The target is a helix-turn-helix type 11 domain-containing protein from Ligilactobacillus, with this sequence: MKAIELTHSEDKVLSVIRATTEPIRSKEIAELTNLSVRQVFKAIENLRHKGIPVVASRNGTTGVKIAKTEEEKEKCIRTLTNQSAKILETSTRLKNADLETWKKRVKVM

The starting design is a minibinder of 81 residues: MKKLSEKELKKAIGRLLEKMEKEKGKKQVRRWRRFFIKRPKSVEHYLNFLKFLHASAEDYPESIKKEAKELIENAEELLKE

Here is the predicted structure of the unmutated complex.
Amino acid sequence: MKAIELTHSEDKVLSVIRATTEPIRSKEIAELTNLSVRQVFKAIENLRHKGIPVVASRNGTTGVKIAKTEEEKEKCIRTLTNQSAKILETSTRLKNADLETWKKRVKVM
Amino acid sequence: MKKLSEKELKKAIGRLLEKMEKEKGKKQVRRWRRFFIKRPKSVEHYLNFLKFLHASAEDYPESIKKEAKELIENAEELLKE
């Protein structure tokens, strides 16, 4: 079983998330850890890459928590998968854009 | 190492926060205390909060880091029961 190595910022962020019983907003994590909100978002992304199941709450808050069930994991995975599909579609549309004719096709509806 | 009850562990966390307050001021410690107070009172939550304080103590004297680590060990012992 491989150990998960955390940076100092990741350790602090994870420690806050583990210390709460409710989803916690990124702004509150930032205040507790003395990190910027951007640093908190990056730490959460890195924690997920390292296999730690940090998931977002959907109930009108943008808070995060540790997933306790496979269903909680699956909901977050589906959201991420859908976002990835949309990014790929955007890339495909840009690939197919015609540099010679696009100006002629522009219309305001 | 003296084994602490849940209530004694809570008081020890309070004393640790006072030491951190004296060392680097009240502003950040006030936020930590507020966060701690509004959470359920259980050894599991005390342990997780202590891990956070230990991670946050990097810039504090070694005695404070050592005290946090010792309290973590006490909390872990209580959870084995």

The site comprises two helical stretches of the target and the loop between them. From the binder's second helix, Gln28, Arg31 and Trp32 hydrogen-bond to the target backbone around Glu31 and Leu32, while binder Phe35 lies against target Val16, Ala19, Thr20 and Leu32. The binder's third helix lays His45, Asn48, Phe52 and Ala55 along a strip running from target Thr21 to Lys12.

All structures here are computed, so every effect on binding is a prediction rather than a measurement. Each variant makes one or more swaps in the parent sequence, meaning the best binder so far.

The first variant is Trp32Ile, which replaces a tryptophan that hydrogen-bonds to the backbone of target Leu32. It ranks lower than the starting design and is set aside. The binder can no longer be placed reliably on the target. Isoleucine lacks the indole NH donor, and its beta-branched shape is less suited to a helix; either could matter.

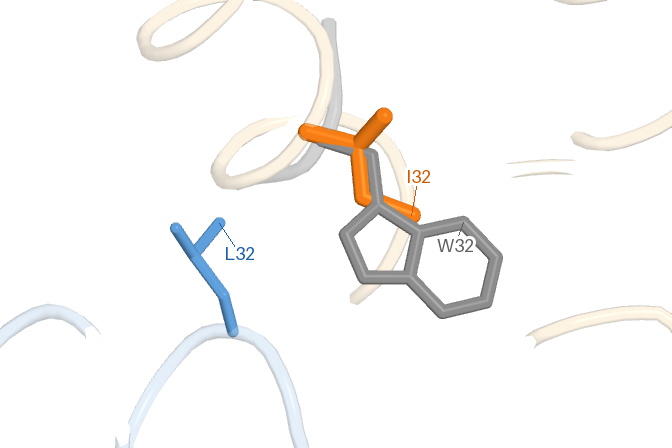
Trp32Ile is shown beside target Leu32, with the old side chain in gray, the new one in orange and the target in blue. These views use one predicted model apiece and draw its polar contacts as dashes; some don't hold up in repeat predictions, and the text doesn't count them.

Phe35Ile + Phe49Arg changes two rings: Phe35, on the target patch around Val16 and Leu32, and Phe49, which only grazes target Ala19. Predicted binding is greatly reduced, and the modeled complex is too uncertain to show contacts. Lost nonpolar surface and a new charge at a formerly hydrophobic position are both plausible causes, and this variant cannot separate them.

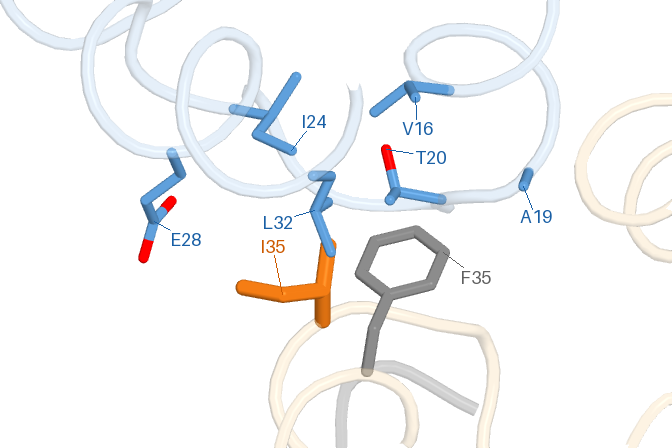
Phe35Ile is shown among target Val16, Ala19, Thr20, Ile24, Glu28 and Leu32.

Phe52Trp enlarges a ring on the third helix that rests against target Ser15, Val16 and Leu32. The result is a large predicted loss. No dependable binding arrangement emerges, perhaps because the indole is too bulky to fit between the binder and target helices.

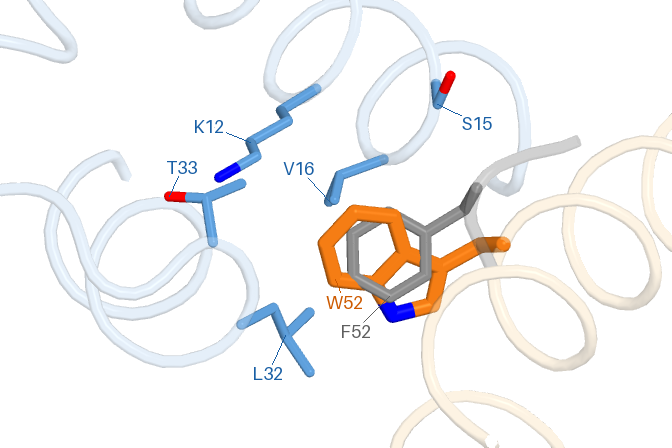
Phe52Trp is shown with target Lys12, Ser15, Val16, Leu32 and Thr33.

Phe52Val puts a small hydrophobic side chain in place of that same ring, opposite target Ser15, Val16 and Leu32. This variant ranks higher and becomes the parent sequence. Val52 keeps target Ser15 and Val16 but no longer reaches Leu32. Elsewhere, binder Ala55 gains contact with target Asp11, while binder Phe35 and Asn48 lose target Thr20 and Arg18, respectively. The contacts alone do not explain the gain, though a smaller residue may let the helices fit together more comfortably.

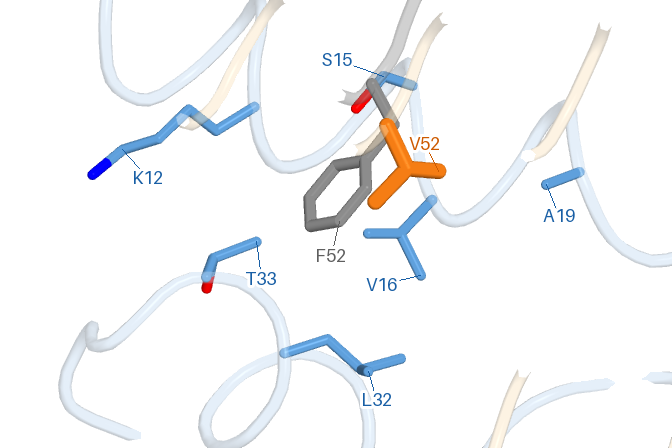
Phe52Val is shown facing target Ser15, Val16, Leu32 and their neighbors.

Trp32Ile is now made in the Val52 parent, where the tryptophan still hydrogen-bonds to the backbone of target Leu32. It ranks far worse, and the binder's position is again uncertain. Valine at position 52 evidently does not make up for whatever this swap costs.

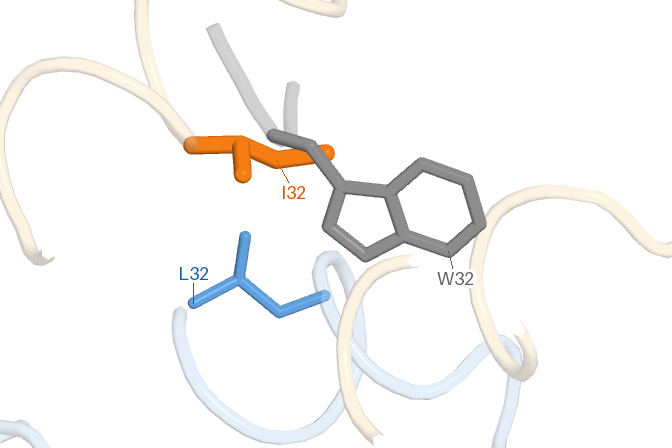
Trp32Ile is shown next to target Leu32.

Ala55Gly removes the methyl group that touches target Asp11 and Lys12. Predicted binding is reduced. The Gly55 backbone hydrogen-bonds to target His8, and binder Phe35 and Asn48 regain contact with target Thr20 and Arg18. However, binder Arg31 loses its hydrogen bond to target Glu31, and binder Glu58 loses touch with target His8. Glycine probably costs both side-chain packing and helix stability.

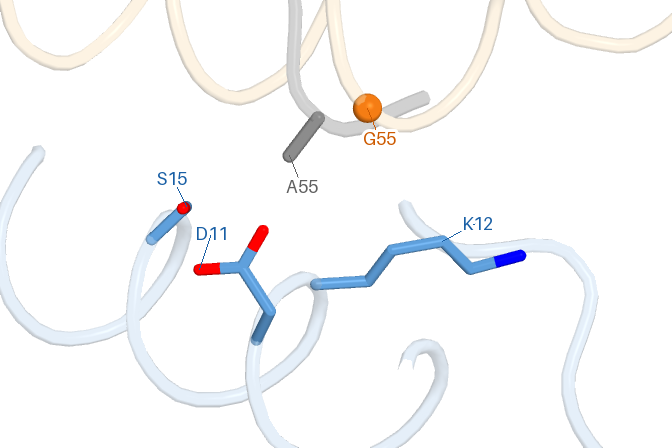
Ala55Gly is shown with target Asp11, Lys12 and Ser15.

Trp32Met exchanges the tryptophan, hydrogen-bonded to the backbone of target Leu32, for a flexible, unbranched side chain. The variant ranks much lower and yields no trustworthy complex. Methionine has no side-chain donor, so this parent may depend on the tryptophan's hydrogen bond or on its bulk.

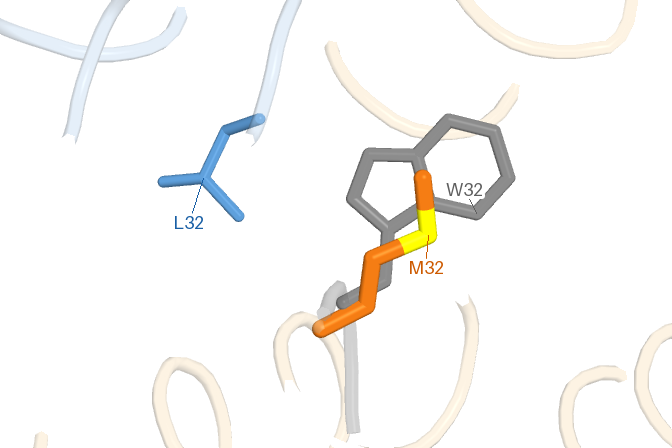
Trp32Met is shown beside target Leu32.

Arg31Asp + Ala55Val alters both contacting helices. Binder Arg31 lies against target Glu31 and hydrogen-bonds to its backbone, and binder Ala55 touches target Asp11 and Lys12. A large predicted loss follows, with the binding geometry left unresolved. Aspartate would bring a negative charge near the target glutamate, and valine is a poorer helix former than alanine, so either swap could be responsible.

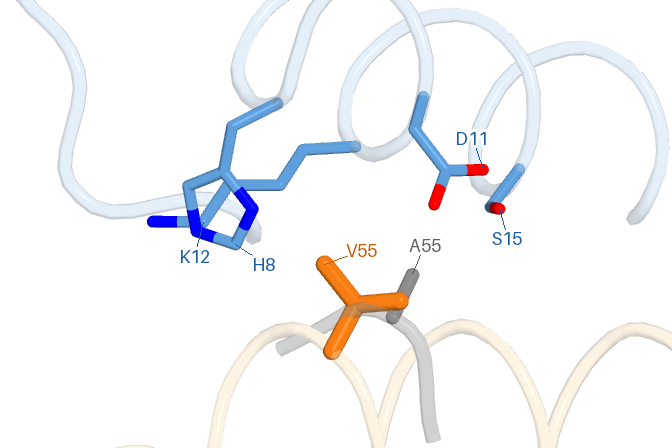
Ala55Val is shown with target His8, Asp11, Lys12 and Ser15.

Trp32Met + Pro40Val replaces the tryptophan bonded to target Leu32 along with a loop proline that has no consistent target contact in this parent. Predicted binding is greatly improved, and both swaps join Val52 in the parent sequence. Met32 rests against target Leu32, while Val40 only brushes target Ala19. Binder Gln28 gains packing with target Leu32, and binder Phe35 with target Thr20. Binder Arg31 forms a salt bridge with target Glu31, although hydrogen bonds to that residue's backbone and to target Thr20 are lost.

Trp32Met alone ranks much lower on the same parent, so Pro40Val makes the difference when methionine is present. Since valine contributes so little contact, removing proline may work by letting the loop and its flanking helices settle differently. Pro40Val is not tested alone, which leaves open whether methionine helps or is merely tolerated.

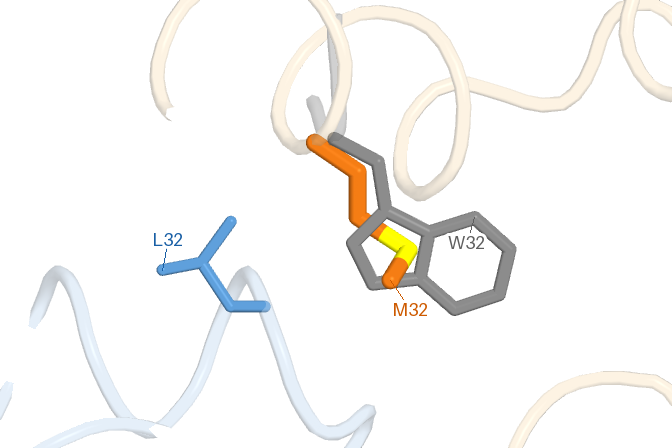
The Trp32Met swap of this pair is shown with target Leu32.

Asn48Tyr places an aromatic ring where asparagine meets target Ser15, Arg18 and Ala19. Predicted binding is essentially unchanged, so the parent keeps Asn48. Tyrosine holds the same partners and adds a hydrogen bond to target Arg18, and the backbone of binder Arg39 bonds to target Thr20. Such bonds may bring little net benefit if they simply replace bonds to water.

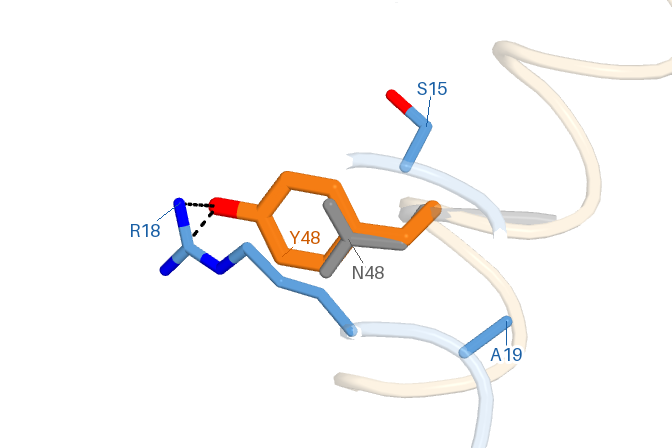
Asn48Tyr is shown against target Ser15, Arg18 and Ala19.

Arg31Tyr + Phe35Tyr replaces the arginine paired with target Glu31 and the ring that now covers target Ala19, Thr20, Ile24 and Leu32. The pair ranks worse. Tyr31 touches target Glu31 and Leu32 without a salt bridge, and Tyr35 retains only target Ile24 and Leu32. Binder Lys27 takes up a salt bridge with target Glu31, and binder Gln28 shifts its packing from target Leu32 to Asn34. The missing arginine, the ring's narrower coverage or both may account for the loss.

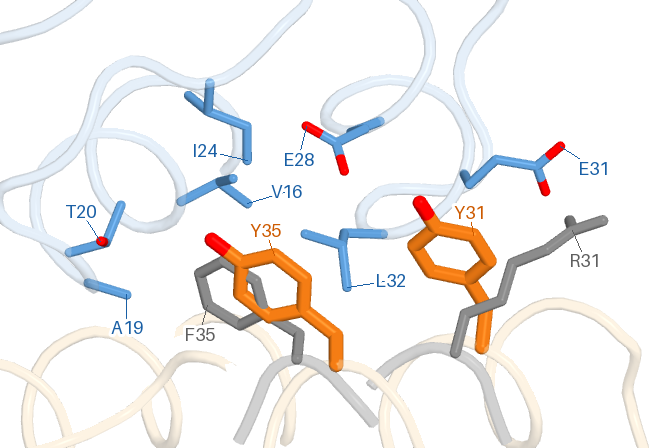
Arg31Tyr + Phe35Tyr is shown with target residues including Ala19, Thr20, Ile24, Glu31 and Leu32.

Phe35Leu substitutes an aliphatic side chain for the ring spanning target Ala19, Thr20, Ile24 and Leu32 in a variant described just below; ahead of it comes Val40Asp, which puts a charge on the loop residue that lightly touches target Ala19. Val40Asp ranks far lower, and the binder finds no reliable placement. So slight a contact does not explain so large an effect. Aspartate may change the loop's preferred shape, or sit where its charge is poorly solvated.

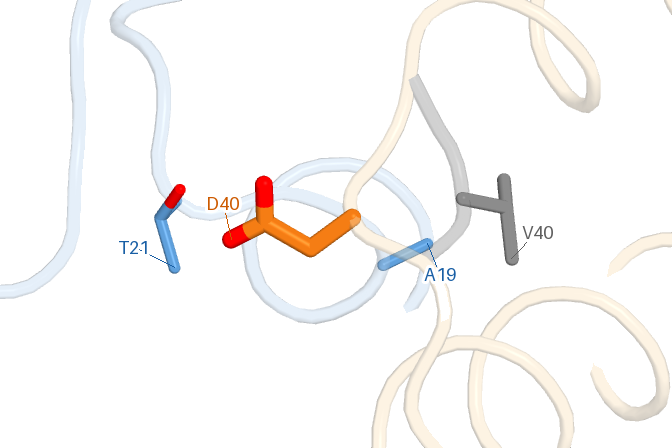
Val40Asp is overlaid on the parent's pose, near target Ala19 and Thr21.

With Phe35Leu, the side chain facing target Ala19, Thr20, Ile24 and Leu32 stays hydrophobic but becomes smaller. The outcome is a predicted loss. Leu35 reaches only target Leu32, and new contacts from binder Arg39 to target Thr20 and Glu22 do not compensate. Leucine seems too small to span this patch.

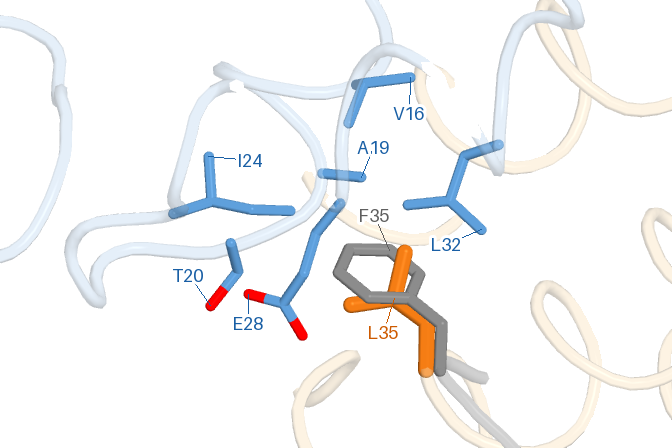
Phe35Leu is shown among target Val16, Ala19, Thr20, Ile24, Glu28 and Leu32.

Ala55Met lengthens a side chain that touches target Lys12 in this parent. It ranks about the same and is not carried forward. Met55 extends to target His8 and Asp11 as well as Lys12. There appears to be room at this edge of the site, but nonpolar contact with such polar residues probably earns little.

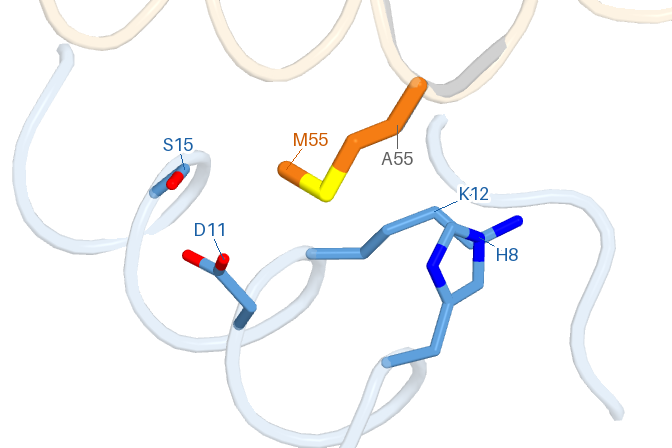
Ala55Met is shown with target His8, Asp11, Lys12 and Ser15.

Arg31Lys + Phe35Ile changes the salt-bridge partner of target Glu31 and the ring over target Ala19, Thr20, Ile24 and Leu32. Predicted binding falls sharply. Lys31 preserves the salt bridge and touches target Leu32, Ile35 contacts target Leu32 alone, and binder Arg39 gains contact with target Thr20. Reduced coverage at position 35 is a likely contributor, as with leucine, although neither swap is isolated here.

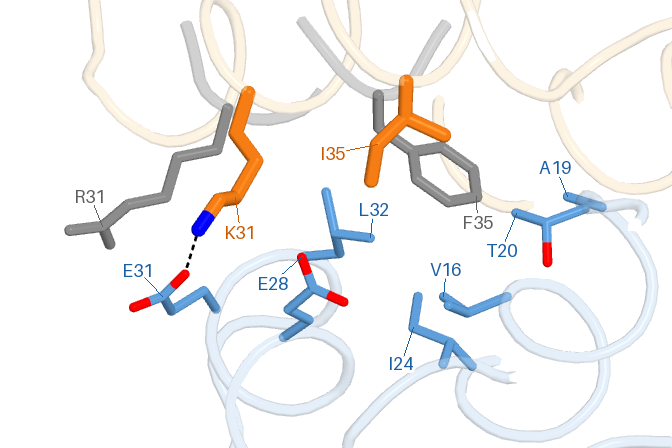
Arg31Lys + Phe35Ile is shown with target residues including Ala19, Thr20, Ile24, Glu31 and Leu32.

Phe35Trp offers a larger ring to the patch formed by target Ala19, Thr20, Ile24 and Leu32. The variant ranks lower. Trp35 keeps all those partners, adds target Val16 and hydrogen-bonds to target Glu28, so the contacts do not account for the result. Fitting the indole may introduce strain or bury polar groups at a cost.

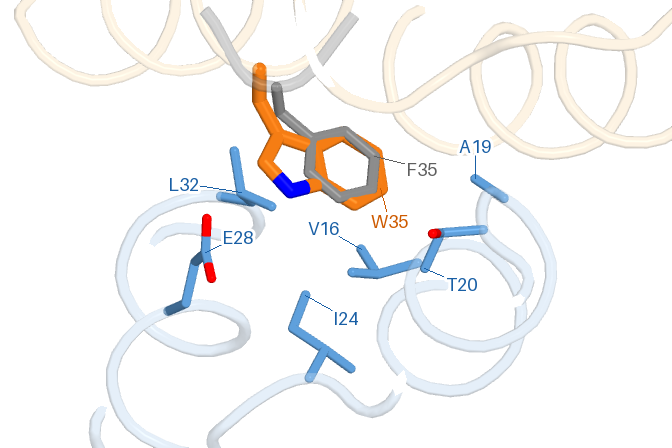
Phe35Trp is shown among target Val16, Ala19, Thr20, Ile24, Glu28 and Leu32.

His45Gln changes a third-helix residue lying against target Ala19, Thr20 and Thr21. There is no clear predicted gain or loss, and histidine stays. Gln45 keeps target Ala19 and Thr20 but gives up Thr21, which suggests that this contact is dispensable.

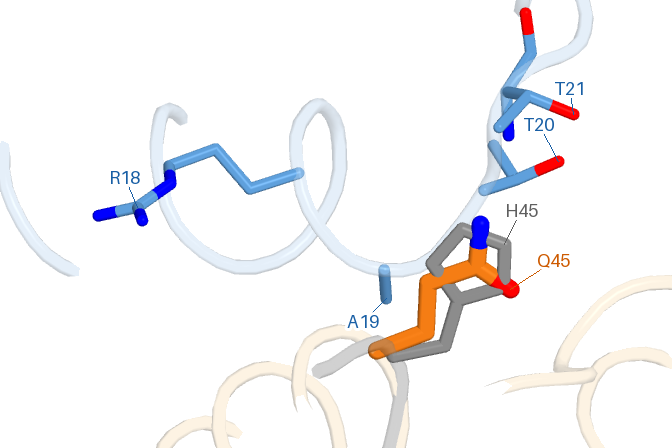
His45Gln is shown beside target Arg18, Ala19, Thr20 and Thr21.

His45Glu brings a negative charge to the same spot beside target Ala19, Thr20 and Thr21. It ranks roughly level with the parent sequence, which is retained. Glu45 touches target Ala19 and Thr20 and hydrogen-bonds to the backbone of target Thr21. Binder Arg39 gains contact with target Glu22, while binder Gln28 loses its packing against target Leu32. Position 45 is probably exposed enough to accept various polar side chains.

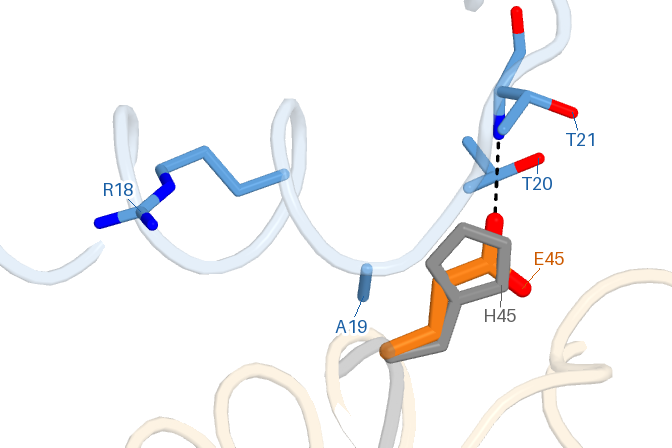
His45Glu is shown with target Arg18, Ala19, Thr20 and Thr21.

Val52Asp replaces the valine against target Ser15 and Val16 with a charged residue of similar size. Predicted binding is greatly reduced, and no credible bound arrangement remains. Burying a carboxylate against target Val16 is likely to be costly, so small size alone appears insufficient here.

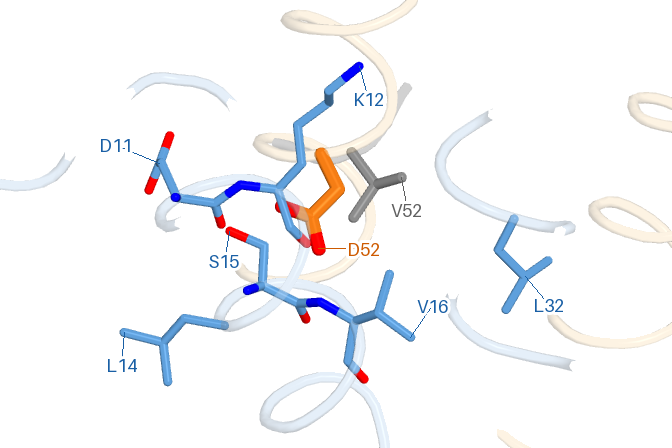
Val52Asp is overlaid on the parent's pose, with target residues including Lys12, Ser15, Val16 and Leu32.

The best design overall carries Trp32Met + Pro40Val + Phe52Val, ranks far higher than the start and has a confidently modeled interface: MKKLSEKELKKAIGRLLEKMEKEKGKKQVRRMRRFFIKRVKSVEHYLNFLKVLHASAEDYPESIKKEAKELIENAEELLKE

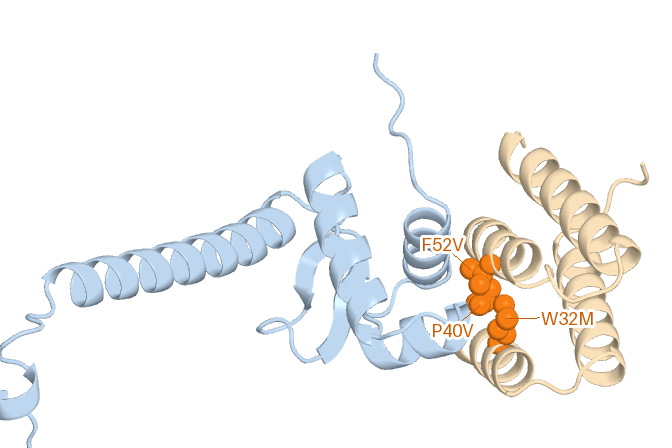
The whole final complex is shown with the target in pale blue, the binder in pale orange and the side chains that differ from the start as orange spheres.

For this target, the predictions favor a closely fitted hydrophobic center. At binder position 35 they favor phenylalanine, spanning target Ala19, Thr20, Ile24 and Leu32, and at position 52 a compact, nonpolar valine against target Ser15 and Val16. Binder Met32 suits target Leu32 when accompanied by Val40 in the binder's loop. Around this center, the modeled charges are complementary: binder Arg31 pairs with target Glu31, binder Arg39 with target Glu22 and Glu28, and binder Glu44 with target Arg18, though no variant isolates these salt bridges. Binder positions 45, 48 and 55 are more permissive, accepting glutamine or glutamate, tyrosine, and methionine, respectively, without predicted gain.

The predictions disfavor leucine or tryptophan at binder position 35, tryptophan at 52, aspartate at 40 or 52, glycine at 55, and isoleucine or methionine at 32 while Pro40 remains. Overall, they reward side chains of fitting size and polarity more than they reward added contacts.